A glutamate at the rim of a hydrophobic patch is the landmark of this site on the target, a transcriptional regulator of the XRE family. The binder is a helical miniprotein of 73 residues. All structures and binding outcomes here are predictions, with no experimental measurements behind them.

Target sequence: MVFDITQLRKIRKQLDMTQYKMAGELGISQSMVAKIESGSLDPTYSYVKKIEDKIMHLTHREEKEAGEIMSRNIFSVNKNDTVKHAISLMMKNEISQVIVLDRDNVLGLVSESSLLGVDVDKINNRKCFEIMTESPPIIDKHAKLEMIVQLLKFYPILIVKESGKLAGVITKADVIRCLK

Starting binder: DVEPAMRFASRMIKKAETASQFYSVLSMLPDSFSPEEKKAFYDLLRHPIDSDDFSPEFKEVMQDFLDRELRNQ

Modelled complex:
Amino acid sequence: MVFDITQLRKIRKQLDMTQYKMAGELGISQSMVAKIESGSLDPTYSYVKKIEDKIMHLTHREEKEAGEIMSRNIFSVNKNDTVKHAISLMMKNEISQVIVLDRDNVLGLVSESSLLGVDVDKINNRKCFEIMTESPPIIDKHAKLEMIVQLLKFYPILIVKESGKLAGVITKADVIRCLK
Amino acid sequence: DVEPAMRFASRMIKKAETASQFYSVLSMLPDSFSPEEKKAFYDLLRHPIDSDDFSPEFKEVMQDFLDRELRNQ
């Protein structure tokens, strides 16, 4: 979340804080919080910057983590499963990609795009490892929303591991659902 | 189930840009479709695919497929 000092009231209410509590966290008076929120204060740039930095630090403590955002409903295939099996799983569950595993190791991803690249004569005879793309990024369950959003700009899905074990996945839809 | 397979096929056909990709989508459909399911899919392709979402080359491929399937019925 990018903070602007004019949004102090919104941020305070999102954090479920009174003006008094917020004042304590910022190291300023409650009357100063009220003046900032009403727009009746004309502060110097350096003062505004100090408050913005404190709010940014405070909101990072409340930022959601991968473990809270992820979906635990993981759709996967084994590397030696047929492409036909992966397609069936995608159809049945109405999903656009599946993860390719070798035991507990994430090897890659079979997606609608990778399926379109497979020769028509061979689609039903190929194994998932033959057509998969590289593994999505693997992140820890404590990874913060900021990092997750940055990664999702470049990857359609992220893998969440907890203690070396596959724990979940994150898509843009999961982030949207979580922040509603 | 016919509905999930039809939605999958529709989504994939919209992404297809070449004749080869169109035939790849067709080969992904379950072999076990009932006659009713096959008819529903062919009816989807049989009616005008007249939209800006499809290239002239792709429309030709769809028409050729329908012509072939009618001949084989």

That glutamate, Glu112, initially forms salt bridges with Arg11 and Lys15 in the binder's first helix. The binder's Phe8, Met12 and Met28 cover the patch, which includes the target's Ile87, Met91, Leu115, Leu116 and Ile123. Each variant is made from and compared with the reference, the best design so far.

## Variant 1: F8Q and Y23R

Problem: What happens when the binder takes F8Q in helix 1 and Y23R in helix 2?

Solution: Predicted affinity decreases sharply, and no reliable binding position emerges. Phe8 lies against the target's Ile87, Met90 and Met91, whereas Tyr23 only grazes its Val120. Putting a polar amide on that greasy surface is the likelier cause, although neither replacement is tested alone.

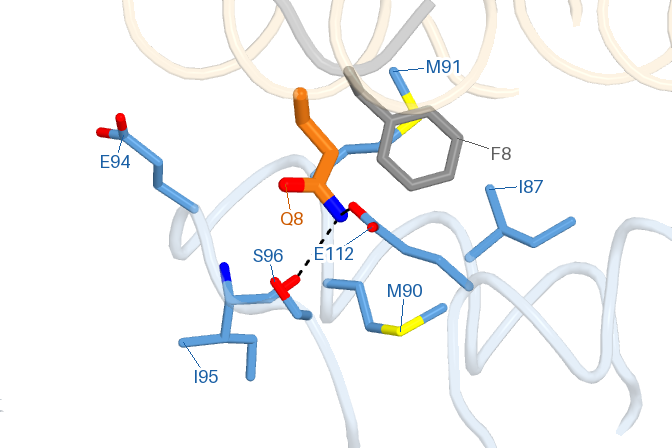
F8Q, with the old side chain gray, the new one orange, and target residues including Ile87, Met90 and Met91 blue. Here and below, any dashes link polar atoms that lie close in one sampled model; only those that persist from model to model count as bonds in the text.

## Variant 2: R11M

Problem: How does R11M, in helix 1, compare with the starting design?

Solution: It is expected to be a weaker binder. Methionine is long but uncharged, so it cannot reproduce arginine's salt bridge to target Glu112. That loss plausibly explains the result, though the new complex is too uncertain to inspect.

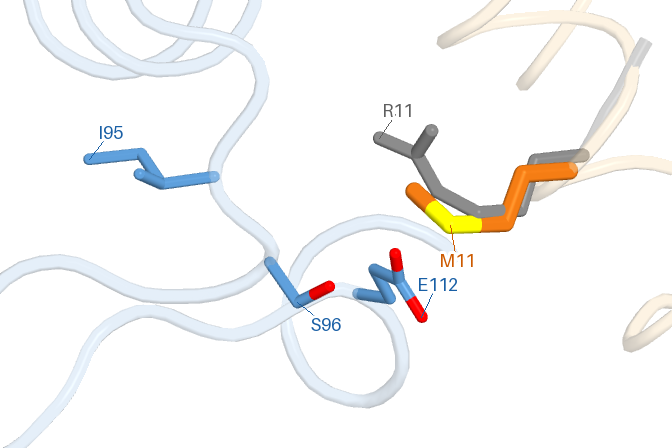
R11M beside target Ile95, Ser96 and Glu112.

## Variant 3: M28V

Problem: What does the shorter, branched side chain of M28V do in helix 2?

Solution: It is predicted to stabilize the complex and becomes the reference. Methionine reaches target Ile87, Leu115 and Ile123, while valine keeps only Ile123. Elsewhere, binder Phe8 gains target Glu112, Ser27 meets Val120, and Asp31 makes a backbone hydrogen bond to Lys84, although Pro30 leaves Met91. The change may let the helix settle differently.

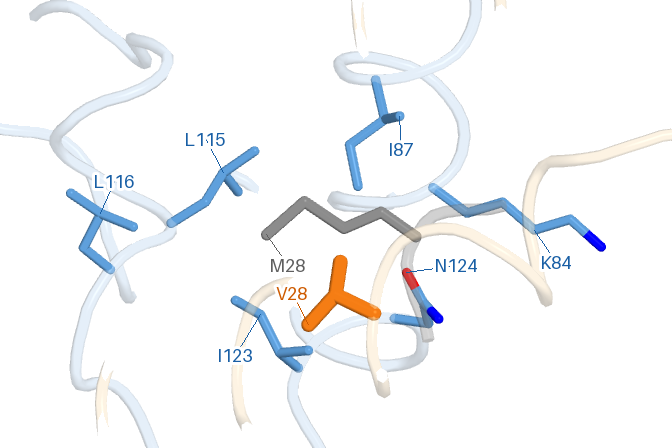
M28V among target Ile87, Leu115 and Ile123.

## Variant 4: K15L

Problem: What follows when K15L removes a charge from helix 1?

Solution: The replacement is computed to be unfavorable and is dropped. Leucine still touches target Glu112 but loses the salt bridge. Contacts also shift along binder helix 2, which gains the target's Gly117 and Asp119 but gives up its hydrogen bond to Lys84 and packing against Val120 and Ile87. Either effect could contribute.

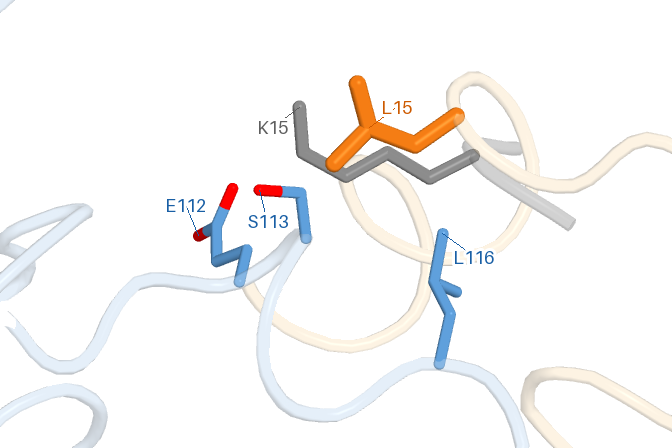
K15L near target Glu112, Ser113 and Leu116.

## Variant 5: S32D

Problem: How does the complex respond to S32D in helix 2?

Solution: This variant is expected to be a much weaker binder, and it cannot be placed with confidence. In the reference, Ser32 rests on target Ile87. A carboxylate there would probably pay heavily for shedding water against a hydrocarbon side chain.

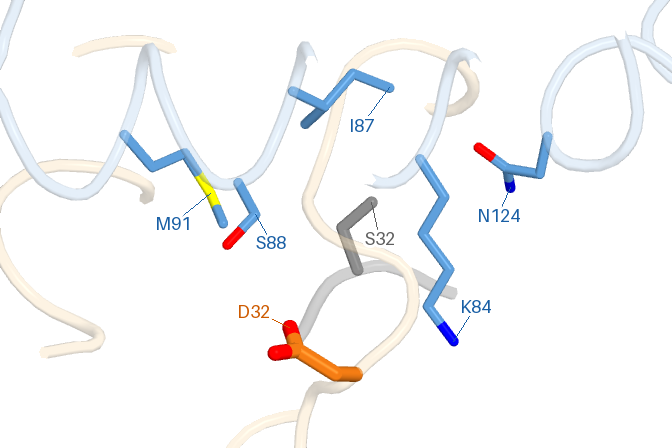
S32D laid onto the reference's pose, near target Lys84, Ile87 and Met91.

## Variant 6: F8L, V28T and F33S

Problem: What is the joint effect of F8L in helix 1, V28T in helix 2 and F33S in the following loop?

Solution: They are predicted to destabilize the complex greatly, leaving its geometry unresolved. In the reference, Phe8 covers target Ile87, Met90, Met91 and Glu112, Val28 meets Ile123, and Phe33 meets Met91. Each replacement reduces nonpolar surface, a likely cause, but their shares cannot be separated.

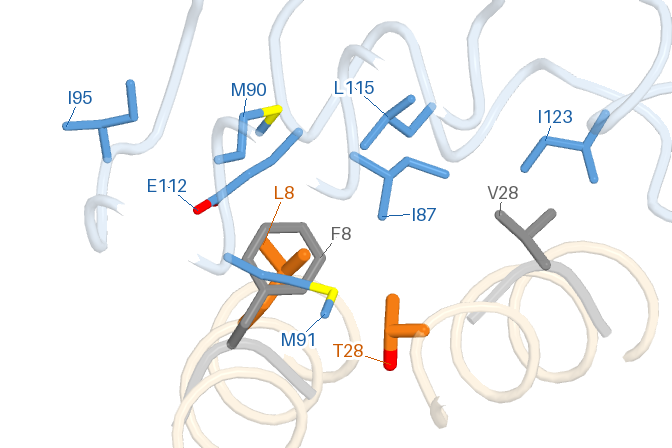
F8L and V28T with target Ile87, Met90, Met91 and Ile123.

## Variant 7: Q21Y

Problem: What comes of placing an aromatic ring in helix 2 with Q21Y?

Solution: Predicted affinity decreases steeply. Gln21 lies against target Leu116, and the tyrosine variant finds no dependable fit. The rigid ring may be too bulky here, but there are no new contacts to confirm that.

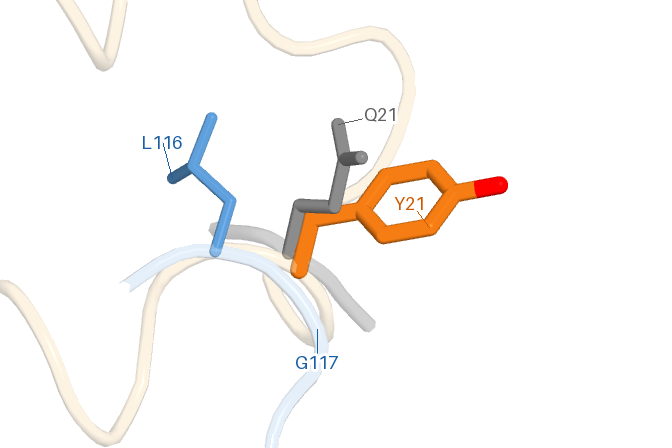
Q21Y laid onto the reference's pose, beside target Leu116 and Gly117.

## Variant 8: R11K, S24Q and V28W

Problem: How does R11K in helix 1 fare alongside S24Q and V28W in helix 2?

Solution: The combination is computed to be unfavorable. Lys11 keeps the salt bridge to target Glu112. Gln24 improves on serine's glancing contacts, hydrogen bonding to the target backbone at Leu116 and Val118, and Trp28 trades target Ile123 for Ile87, Met91 and Leu115. However, binder Phe8 loses Ile87 and Glu112, and Met12 loses Leu115. The larger side chains may be displacing helix 1.

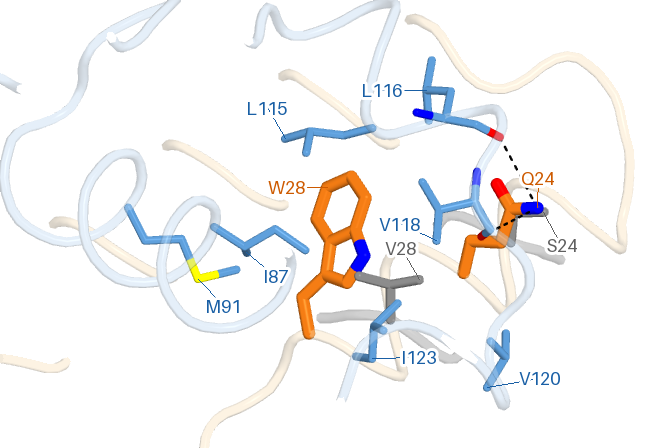
V28W and S24Q with target Ile87, Met91, Leu116 and Val118.

## Variant 9: P4S

Problem: Does P4S, early in helix 1, make a difference?

Solution: Yes, it is expected to give a weaker binder. Proline sits against target Glu94, while serine only brushes Glu94 and Met91. Binder Val28 gains target Ile87, but Ser32 loses it and Ser27 leaves Val120. Proline's ring may help seat this end of the helix.

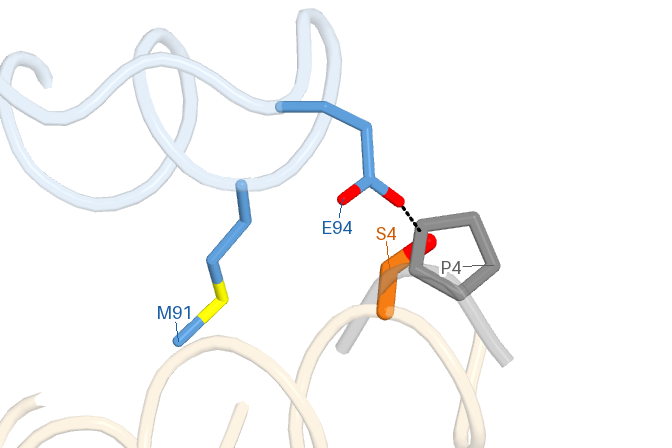
P4S next to target Met91 and Glu94.

## Variant 10: Q21E, S24T and S32V

Problem: What do Q21E, S24T and S32V, all in helix 2, do together?

Solution: Predicted affinity increases, and all three enter the reference. Glu21 stays on target Leu116 and Thr24 remains marginal, while Ser27 loses Val120. Val32 extends serine's contact with target Ile87 to Ser88 and Met91. Together with the aspartate result, this suggests that position 32 suits a nonpolar residue, though valine's contribution is not isolated.

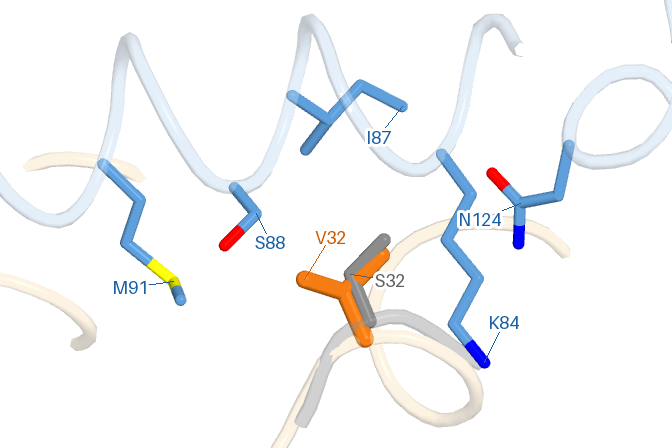
S32V facing target Ile87, Ser88 and Met91.

## Variant 11: K15L, S27N and D31K

Problem: What results from combining K15L in helix 1 with S27N and D31K in helix 2?

Solution: The set is predicted to stabilize the complex and is carried forward. Leu15 spreads over target Glu112, Ser113 and Leu116. Asn27 reaches target Val120, where serine has no steady contact, and Lys31 exchanges aspartate's backbone bond to target Lys84 for packing against Ile123, which Val28 loses.

Unlike in variant 4, the outgoing Lys15 touches Glu112 without a salt bridge, so leucine may now cost less. Its companions could also account for the gain.

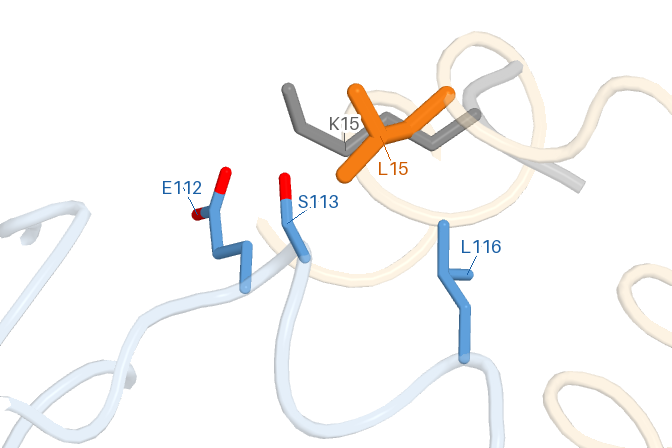
K15L with target Glu112, Ser113 and Leu116.

## Variant 12: M12L and A16P

Problem: How do M12L in helix 1 and A16P in the next loop affect binding?

Solution: Predicted affinity is essentially unchanged, so the reference stands. Leu12 keeps target Glu112 but loses Leu115, and binder Leu15 slips off Ser113. Pro16 settles against target Leu116, which alanine only skims. Gains and losses appear to cancel.

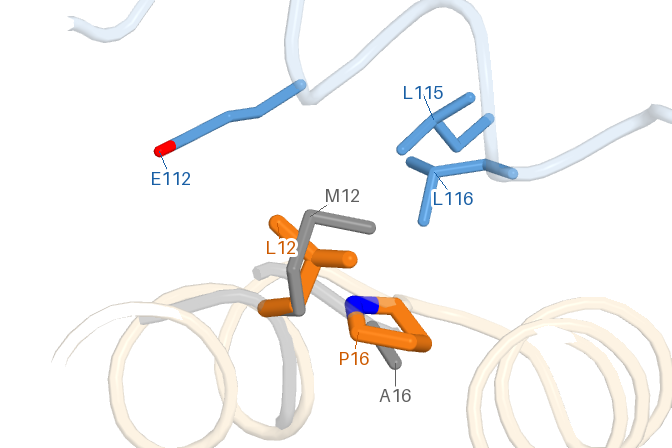
M12L and A16P near target Glu112, Leu115 and Leu116.

## Variant 13: D1S, R7N and M12L

Problem: What happens with D1S at the N-terminus plus R7N and M12L in helix 1?

Solution: The set is computed to be roughly neutral and is not kept. Position 1 has no lasting contact either way, and Leu12 this time retains both target Glu112 and Leu115. Asn7 forfeits the salt bridge to target Glu94, while Lys31 gains Val120. That bridge seems dispensable, unless the other changes compensate.

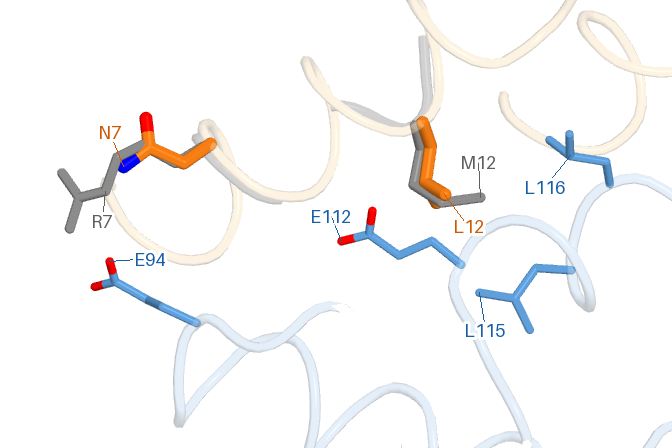
M12L and R7N with target Glu94, Glu112 and Leu115.

## Variant 14: K39E

Problem: What does reversing a charge in helix 3 with K39E do?

Solution: The variant is expected to bind about as well as the reference, which stays. Neither side chain touches the target consistently, which probably explains the indifference.

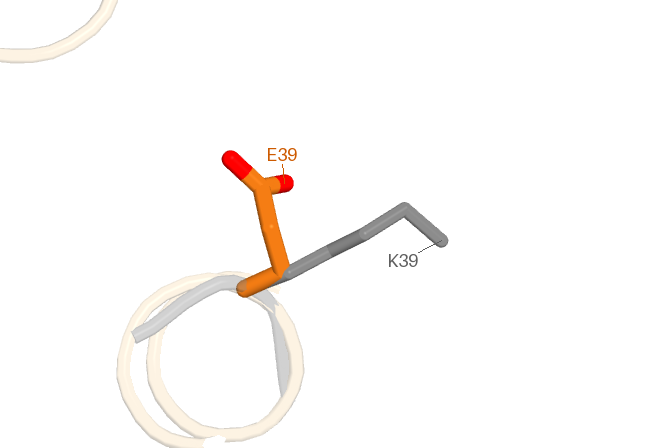
K39E, with no target residue close enough to be drawn.

## Variant 15: V28L and P48F

Problem: What is the effect of V28L in helix 2 with P48F in helix 3?

Solution: The pair is computed to be favorable and is kept. In the reference, Val28 touches only target Val120, whereas leucine reaches Ile87, Val118 and Ile123. Binder Lys31 picks up Val120 as Thr24 releases it. Position 48 makes no steady contact before or after, so leucine is the likelier contributor, though an indirect effect of Phe48 remains possible.

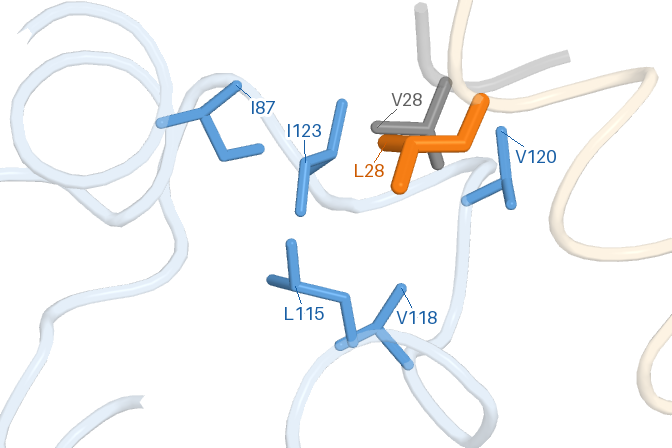
V28L among target Ile87, Val118 and Ile123.

## The resulting design

Variant 15 is the best overall and is expected to be a much stronger binder than the start. It carries K15L, Q21E, S24T, S27N, M28L, D31K, S32V and P48F.

Final binder: DVEPAMRFASRMIKLAETASEFYTVLNLLPKVFSPEEKKAFYDLLRHFIDSDDFSPEFKEVMQDFLDRELRNQ

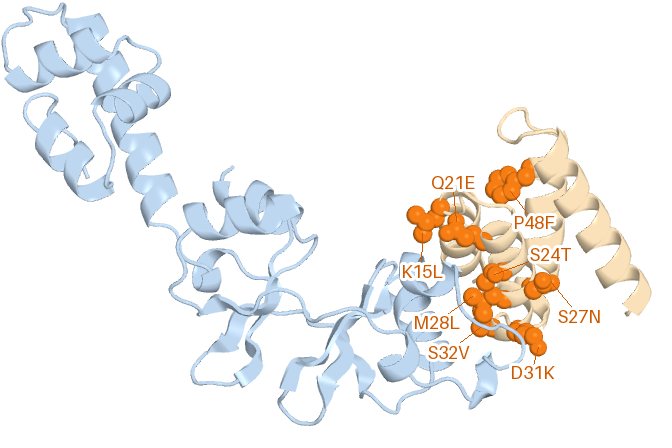
The final complex, with the target pale blue, the binder pale orange, and side chains that differ from the start as orange spheres.

## What this target wants

The predictions favor nonpolar coverage of the patch from two binder helices. Aromatic Phe8 and Phe33 meet target Met91, while Phe8, Leu28 and Val32 share target Ile87. Position 28 appears to suit a branched aliphatic residue, with fit mattering more than size. Binder Met12, Leu15, Glu21 and Thr24 line target Leu115 and Leu116, although leucine at 15 is favored only in combination, and Asn27 and Lys31 border target Val120.

At the rim, the predictions favor a positive charge at binder position 11 opposite target Glu112, and proline at position 4 against target Glu94. The Arg7 salt bridge seems less important. They argue against aspartate at 32, tyrosine at 21, and combinations that strip nonpolar surface from 8, 28 and 33. Added bulk at 24 and 28 also looks unhelpful when its new contacts come at the expense of helix 1.